Interviewer: This site on bacterial Stage V sporulation protein S asks an antibody to cover a largely helical surface where hydrophobic side chains and exposed backbone lie beside charged residues.

The target is: MEVLKVSAQSNPKSVAGALTAILREKGSAEIQAVGAGAVNQAVKAIAITRGFIAPNGVDLVTVPAFVEITIDGEERTAIKFIVEPR

The starting Fv is: VH: EVQLVQSGAEVKKPGASVKVSCKASGYTFTRHWIHWVRQAPGQGLEWIGGIDAKNGDTKYRQKFQGRVTMTADTSTSTVYMELSSLRSEDTAVYYCARFGMPILGKSKSEWEPVWGQGTLVTVSS VL: DVQVTQSPSSLSASVGDRVTITCRSSQSIPPEILRFGISWYLHKPGKAPQLLIYELSRRASGVPDRFSGSGSGTDFTLTISSLQPEDFATYYCMQKDGYSFTFGQGTKVEIK

A model of the two together, with the target as the first chain:
């Protein structure tokens, strides 16, 4: 499963483009976001991707979960989004 | 076989409304949008709008907003497009279409576009 | 509104000629999204539009390899390397932008 890391500064449209490419090629994707700003951008990117894909007959679902990741040697709690066609 | 079959030609006077049907078969109707595209004589293709067959959500080209209504009937797998306040420039062949996008694990028949045969609508005094 | 500008509007050509048709999107859109939304259609009178190229450069089923698509940024091209008698038709690009679709104005390819 391909993983996209999203920050508060990420452009939701650019993330949506990358997400679309992963779904096209791999069938599912994971997005990781640390902090409220990154979560906001991740959710926006998923919504944009759904608007792009759903009119072509493939709806999307997403499942959020907590995940621990390491940034610069320090453990941080993040939200991951598993994005799949349904 | 995936098919979109449209209702027959219509002749209308200015100011009237027309309702064109598009019956789908050969695929899961509620998993796809249906779109409408028209071509006036001597003109190019023009997207009018689309409808989500599952929940009835619509998106219309701005120039048709307020004059077009799309509905879906899941019991008959049929989409309708109604265009009101007709003018002579609305004379066109109207197509319904199902578009698609290839995604890993989806068959060609699930993502290749399918077009209806077209419905000529003539608006004349 | 997103606009897609197609050129030329018409051209005259002979069998065997190389033909190039271009489209330009009016908005700067990330290449990742734009690529997946670009298609080319062939349309003959009395027939439904026929898909030629999808996802910028991929040929649809049964489309001969003389048809190719390319582009980057906001500019996209359809090339017919050696025009055949069955290729005289009107060609359209189509851009998908979210839930919306926009066709170019069309290019009529006529026999010289």
């Amino acid at each position: 499963m391909e993983v996209l890391k999203v920050s508060a500064q990420s452009n939701p449209k650019s993330v949506a483009g990358a997400l679309t490419a992963i779904l096209r090629e791999k069938g599912s994707a994971e997005i990781q976001a640390v902090g409220a700003g990154a979560v906001n951008q991740a959710v926006k990117a998923i919504a944009i991707t759904r608007g792009f894909i759903a009119p072509n007959g493939v709806d999307l679902v997403t499942v959020p979960a907590f995940v621990e990741i390491t940034i610069d040697g320090e453990e941080r709690t993040a939200i991951k989004f598993i994005v799949e066609p349904r | 076989e995936v098919q979109l079959v449209q209702s027959g030609a219509e002749v209308k006077k200015p100011g009237a409304s027309v309702k064109v049907s598009c019956k789908a078969s050969g695929y899961t109707f509620t998993r796809h949008w249906i779109h409408w595209v028209r071509q006036a004589p001597g003109q190019g293709l023009e997207w009018i709008g689309g409808i989500d067959a599952k929940n009835g959500d619509t998106k219309y080209r701005q120039k048709f907003q307020g004059r077009v209504t799309m509905t879906a009937d899941t019991s008959t797998s049929t989409v309708y497009m109604e265009l009101s306040s007709l003018r002579s420039e609305d004379t066109a062949v109207y197509y319904c279409a199902r578009f698609g996008m290839p995604i890993l694990g989806k068959s060609k028949s699930e993502w290749e576009p399918v077009w209806g045969q077209g419905t000529l609508v003539t608006v004349s005094s | 509104d997103v606009q897609v500008t197609q050129s030329p509007s018409s051209l005259s050509a002979s069998v065997g000629d190389r033909v190039t048709i271009t489209c330009r999107s009016s908005q700067s859109i990330p290449p990742e999204i734009l690529r997946f939304g670009i298609s080319w259609y062939l349309h003959k009178p009395g027939k439904a539009p026929q898909l030629l190229i999808y996802e910028l450069s991929r040929r649809a089923s049964g489309v001969p390899d003389r048809f190719s698509g390319s582009g980057s940024g906001t500019d996209f091209t359809l090339t017919i390397s050696s025009l055949q008698p069955e290729d005289f038709a009107t060609y359209y690009c189509m851009q998908k932008d979210g839930y919306s679709f926009t066709f170019g104005q069309g290019t009529k390819v006529e026999i010289k």

Numbering is sequential along each chain. Binder residues carry HC or LC for heavy or light chain, and the rest are the target's.

Designer: All structures and binding effects here are computed estimates that experiments would need to confirm.

Interviewer: Is the variant with HC K106R in CDR-H3 and LC I33L in CDR-L1 a stronger or weaker binder than the start?

Designer: Stronger, by prediction, so it becomes the parent sequence, the best so far. HC K106 has no steady contact, whereas arginine hydrogen-bonds to the target's G57 backbone. LC L33 covers G17 and F52 as isoleucine does. The new bond may help, but neither swap is isolated.

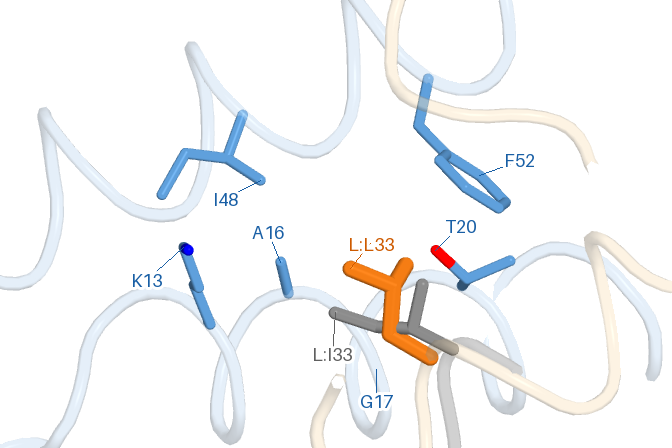
LC I33L, old side chain gray and new orange, with target residues including G17 and F52 in blue. Throughout, dashed lines are the polar contacts of just the one model drawn; some don't hold up in repeat predictions, and the text doesn't count them.

Interviewer: Does HC L104K, in CDR-H3, push affinity up or down?

Designer: Up, in the model, and it stays. Both residues bond backbone to backbone with R24 and rest against E25 and K26. Lysine plausibly suits these polar neighbours better, though no salt bridge appears.

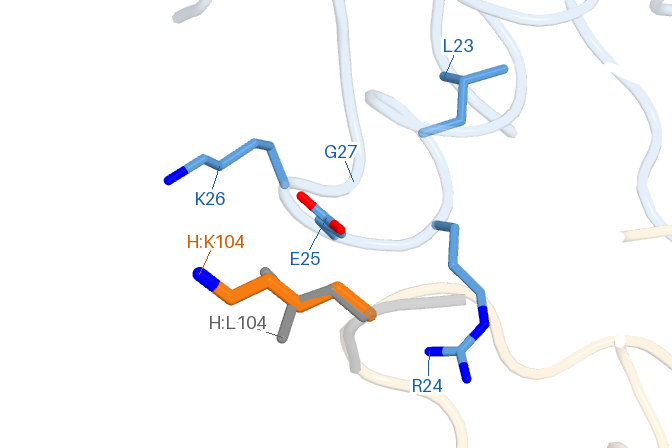
HC L104K beside target R24, E25 and K26.

Interviewer: Is it correct that HC R31K in CDR-H1 with HC K54F in CDR-H2 outperforms the parent sequence?

Designer: No, it is predicted to underperform, and both are dropped. HC 31 grazes G57 and R86 either way. Phenylalanine replaces a like charge near R86 with packing, but hydrogen bonds to A54, N56 and R24 disappear elsewhere, perhaps outweighing that relief.

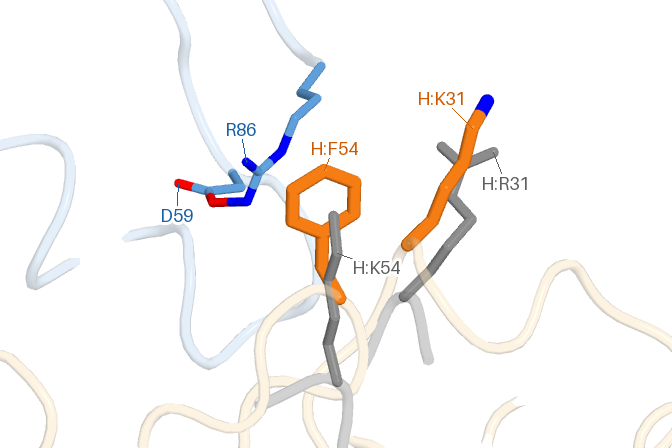
HC K54F and HC R31K with target D59 and R86.

Interviewer: True or false: LC I29L in CDR-L1 with LC G98D in CDR-L3 costs some binding.

Designer: False; predicted binding improves, and both carry forward. Neither position makes much contact before or after. However, LC P30 now meets S14, and LC Y99 hydrogen-bonds to R50 and the G51 backbone, suggesting an indirect effect on loop shape.

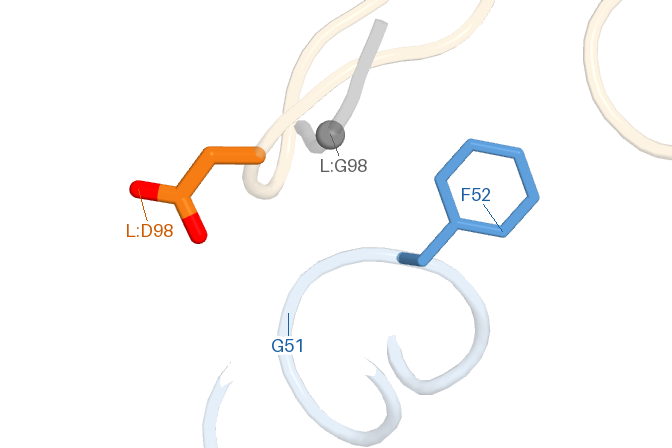
LC G98D near target G51 and F52.

Interviewer: In those same loops, do LC F36Q and LC D98I make a stronger or weaker binder?

Designer: Neither; it is modelled about on par, so the parent sequence stands. Glutamine keeps T20 but gives up the ring's contacts with A21, R24 and F52. Isoleucine adds packing against I48 and G51, so the effects may cancel.

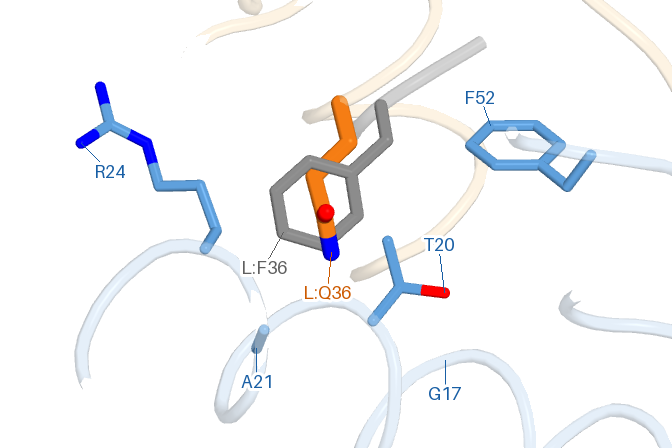
LC F36Q with target T20, A21, R24 and F52.

Interviewer: What about HC M101F in CDR-H3, LC G37A in CDR-L1 and LC K96L in CDR-L3: affinity up or down?

Designer: Up, as computed, and all three are kept. Methionine touches I53 and N56, while the broader ring spans T20, R24, I53 and V58, with a backbone bond to N56. LC L96 gives up lysine's hydrogen bonds but stays against F52, a natural partner for leucine. LC 37 still only brushes F52. The trial cannot divide the credit.

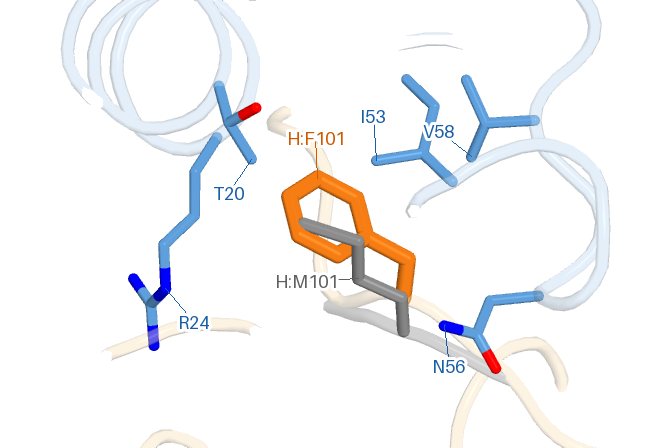
HC M101F among target T20, R24, I53, N56 and V58.

Interviewer: Is it fair to say that HC F101L, with LC R35I in CDR-L1 and LC D98L, beats this new parent sequence?

Designer: No, its predicted binding is far weaker. HC L101 holds I53 and N56 but loses T20, R24 and V58. Removing the LC R35 charge near R24 and packing LC L98 against I48 and F52 apparently cannot compensate, and may carry costs too.

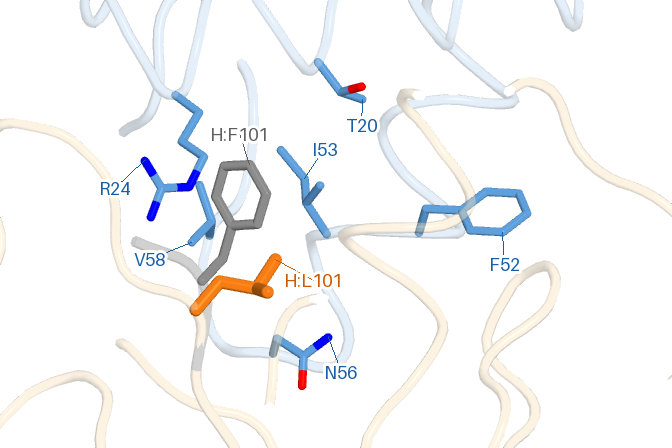
HC F101L with target T20, R24, I53 and V58.

Interviewer: True or false: HC F99H in CDR-H3 with LC Y99H in CDR-L3 sacrifices binding.

Designer: True, the computed loss is large. HC H99 makes fuller contact with N56 than phenylalanine does. LC H99 keeps G51 and P55, but its smaller ring misses A54. HC W33 also loses its bond to A54, so disturbance of that patch may be responsible.

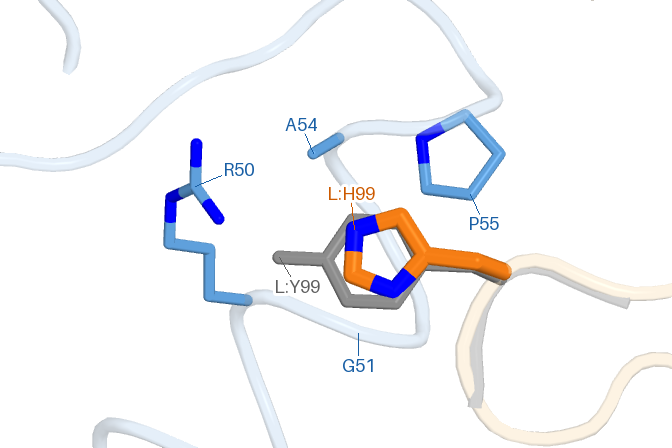
LC Y99H beside target G51, A54 and P55.

Interviewer: Is binding stronger or weaker with LC D97K and LC D98I in CDR-L3?

Designer: Much weaker, the model says. LC D97 lies against F52, which lysine only skims, while LC I98 gains packing on I48, G51 and F52. Heavy-chain contacts with A54 and P55 also slip. LC D98I appears in the earlier neutral pair, which casts suspicion on the charge reversal, though the background differs.

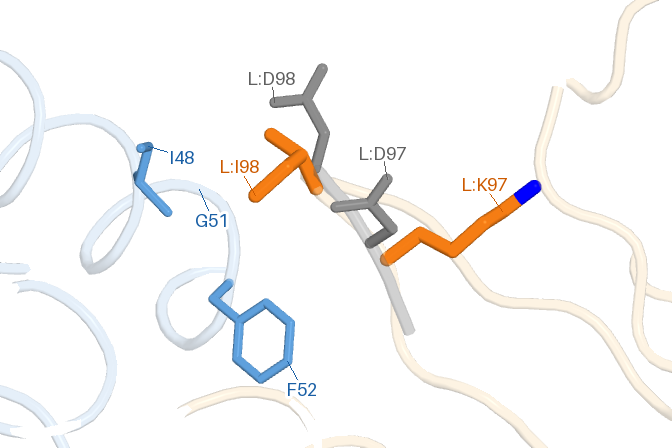
LC D98I and LC D97K with target I48, G51 and F52.

Interviewer: Do LC A37I and LC Y99I move affinity up or down?

Designer: Sharply down, by prediction. LC I37 reaches F52 better than alanine, but LC I99 lacks tyrosine's contact with A54, and LC D97 loses F52. Crowding around F52, the missing ring, or both could explain it.

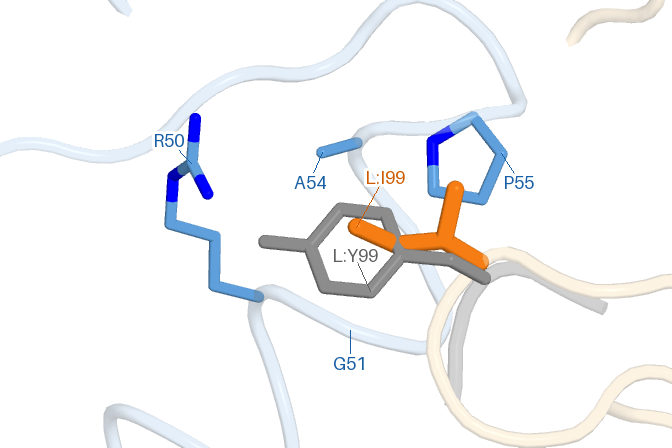
LC Y99I near target G51, A54 and P55.

Interviewer: Would HC F101Y, LC R35M and LC Y99E together outperform the parent sequence?

Designer: No, they are expected to fall far short. HC Y101 keeps only a contact with N56, perhaps because its hydroxyl fits poorly where phenylalanine sits. LC M35 removes a charge near R24 and makes no steady contact. LC E99 gains a salt bridge with R50 but loses A54.

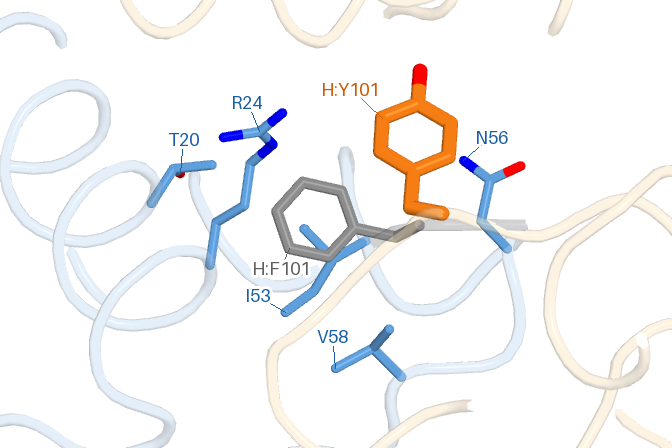
HC F101Y with target T20, R24, I53, N56 and V58.

Interviewer: True or false: HC G100P and HC I103L, both in CDR-H3, cost binding.

Designer: True, modelled binding drops. HC 100 grazes N56 either way. Leucine keeps V58 and P85 but loses isoleucine's L23 and G27, and HC F101 loses its backbone bond. Proline's rigidity or the altered branching may shift the loop.

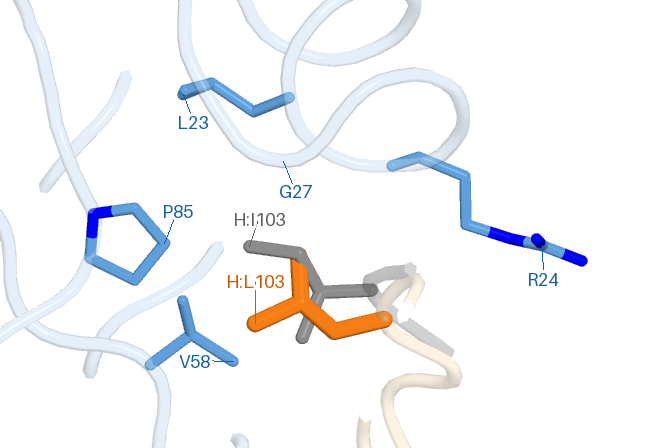
HC I103L among target L23, G27, V58 and P85.

Interviewer: Stronger or weaker with HC F99Q and, in CDR-L2, LC E55D?

Designer: Far weaker, as predicted. The shorter aspartate retains the R24 salt bridge but not glutamate's packing there. HC 99 remains marginal at P55 and N56, yet HC W33 lets go of A54, so the ring might support its neighbours.

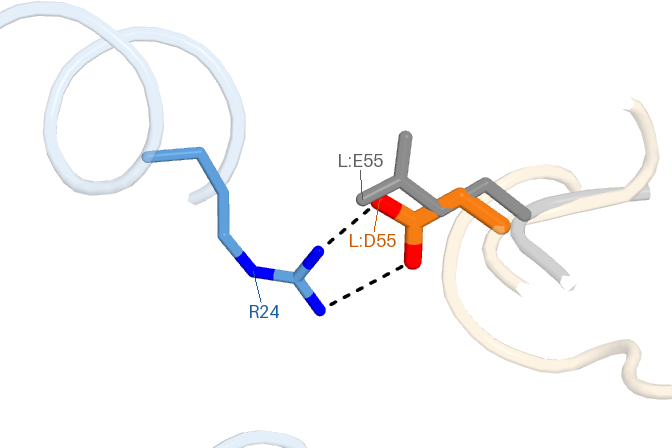
LC E55D beside target R24.

Interviewer: Which way do HC F101V and LC Y99L push affinity?

Designer: Down, in the calculation. Valine reaches only N56, without the backbone bond, and leucine keeps G51 and P55 but not A54. Both cover less of the target than the rings they replace, a likely cause.

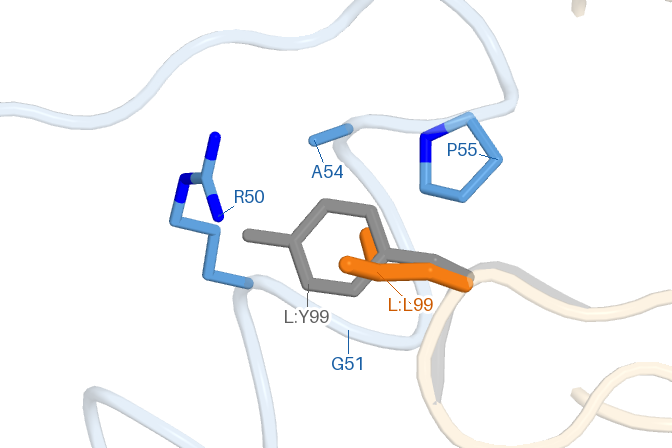
LC Y99L with target G51, A54 and P55.

Interviewer: Is it correct that LC R58D, in CDR-L2, outperforms the parent sequence?

Designer: No, predicted binding is on par, and the swap is not kept. A like charge near R24 becomes a salt bridge, but LC F36 loses its contact with R24, possibly offsetting the gain.

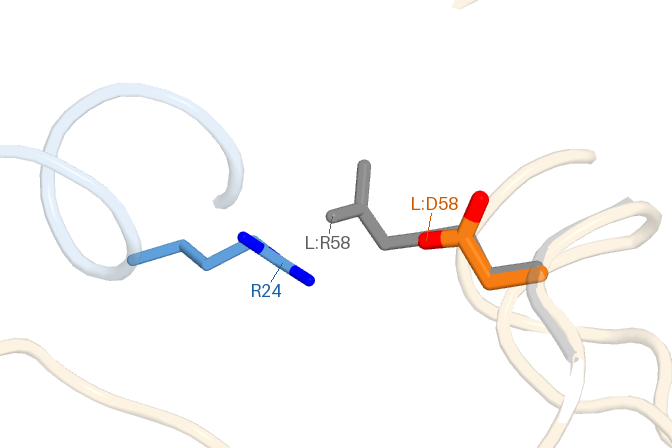
LC R58D beside target R24.

Interviewer: Which design ranks best overall?

Designer: The one carrying HC M101F, HC L104K and HC K106R with LC I29L, LC I33L, LC G37A, LC K96L and LC G98D. It is predicted to bind far better than the start, with a confidently modelled interface.

Its sequence is: VH: EVQLVQSGAEVKKPGASVKVSCKASGYTFTRHWIHWVRQAPGQGLEWIGGIDAKNGDTKYRQKFQGRVTMTADTSTSTVYMELSSLRSEDTAVYYCARFGFPIKGRSKSEWEPVWGQGTLVTVSS VL: DVQVTQSPSSLSASVGDRVTITCRSSQSLPPELLRFAISWYLHKPGKAPQLLIYELSRRASGVPDRFSGSGSGTDFTLTISSLQPEDFATYYCMQLDDYSFTFGQGTKVEIK

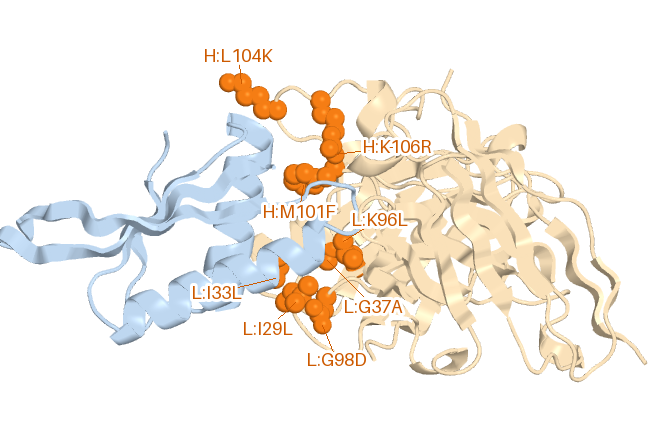
The final complex, target pale blue and binder pale orange, with side chains that differ from the start as orange spheres.

Interviewer: What does this target want from a binder?

Designer: The predictions favor phenylalanine at HC 101 across T20, R24, I53 and V58, isoleucine at HC 103, and lysine and arginine at HC 104 and HC 106 for the polar surroundings. They favor leucines at LC 33 and LC 96 and aspartate at LC 97 around F52, the aromatic LC Y99 and HC W33 over A54 and P55, and glutamate at LC 55 against R24.

Most swaps come in groups, so these preferences are largely inferences. They argue against replacing the rings at HC 99, HC 101 or LC 99, reversing the charge at LC 97, or giving up packing to gain a salt bridge.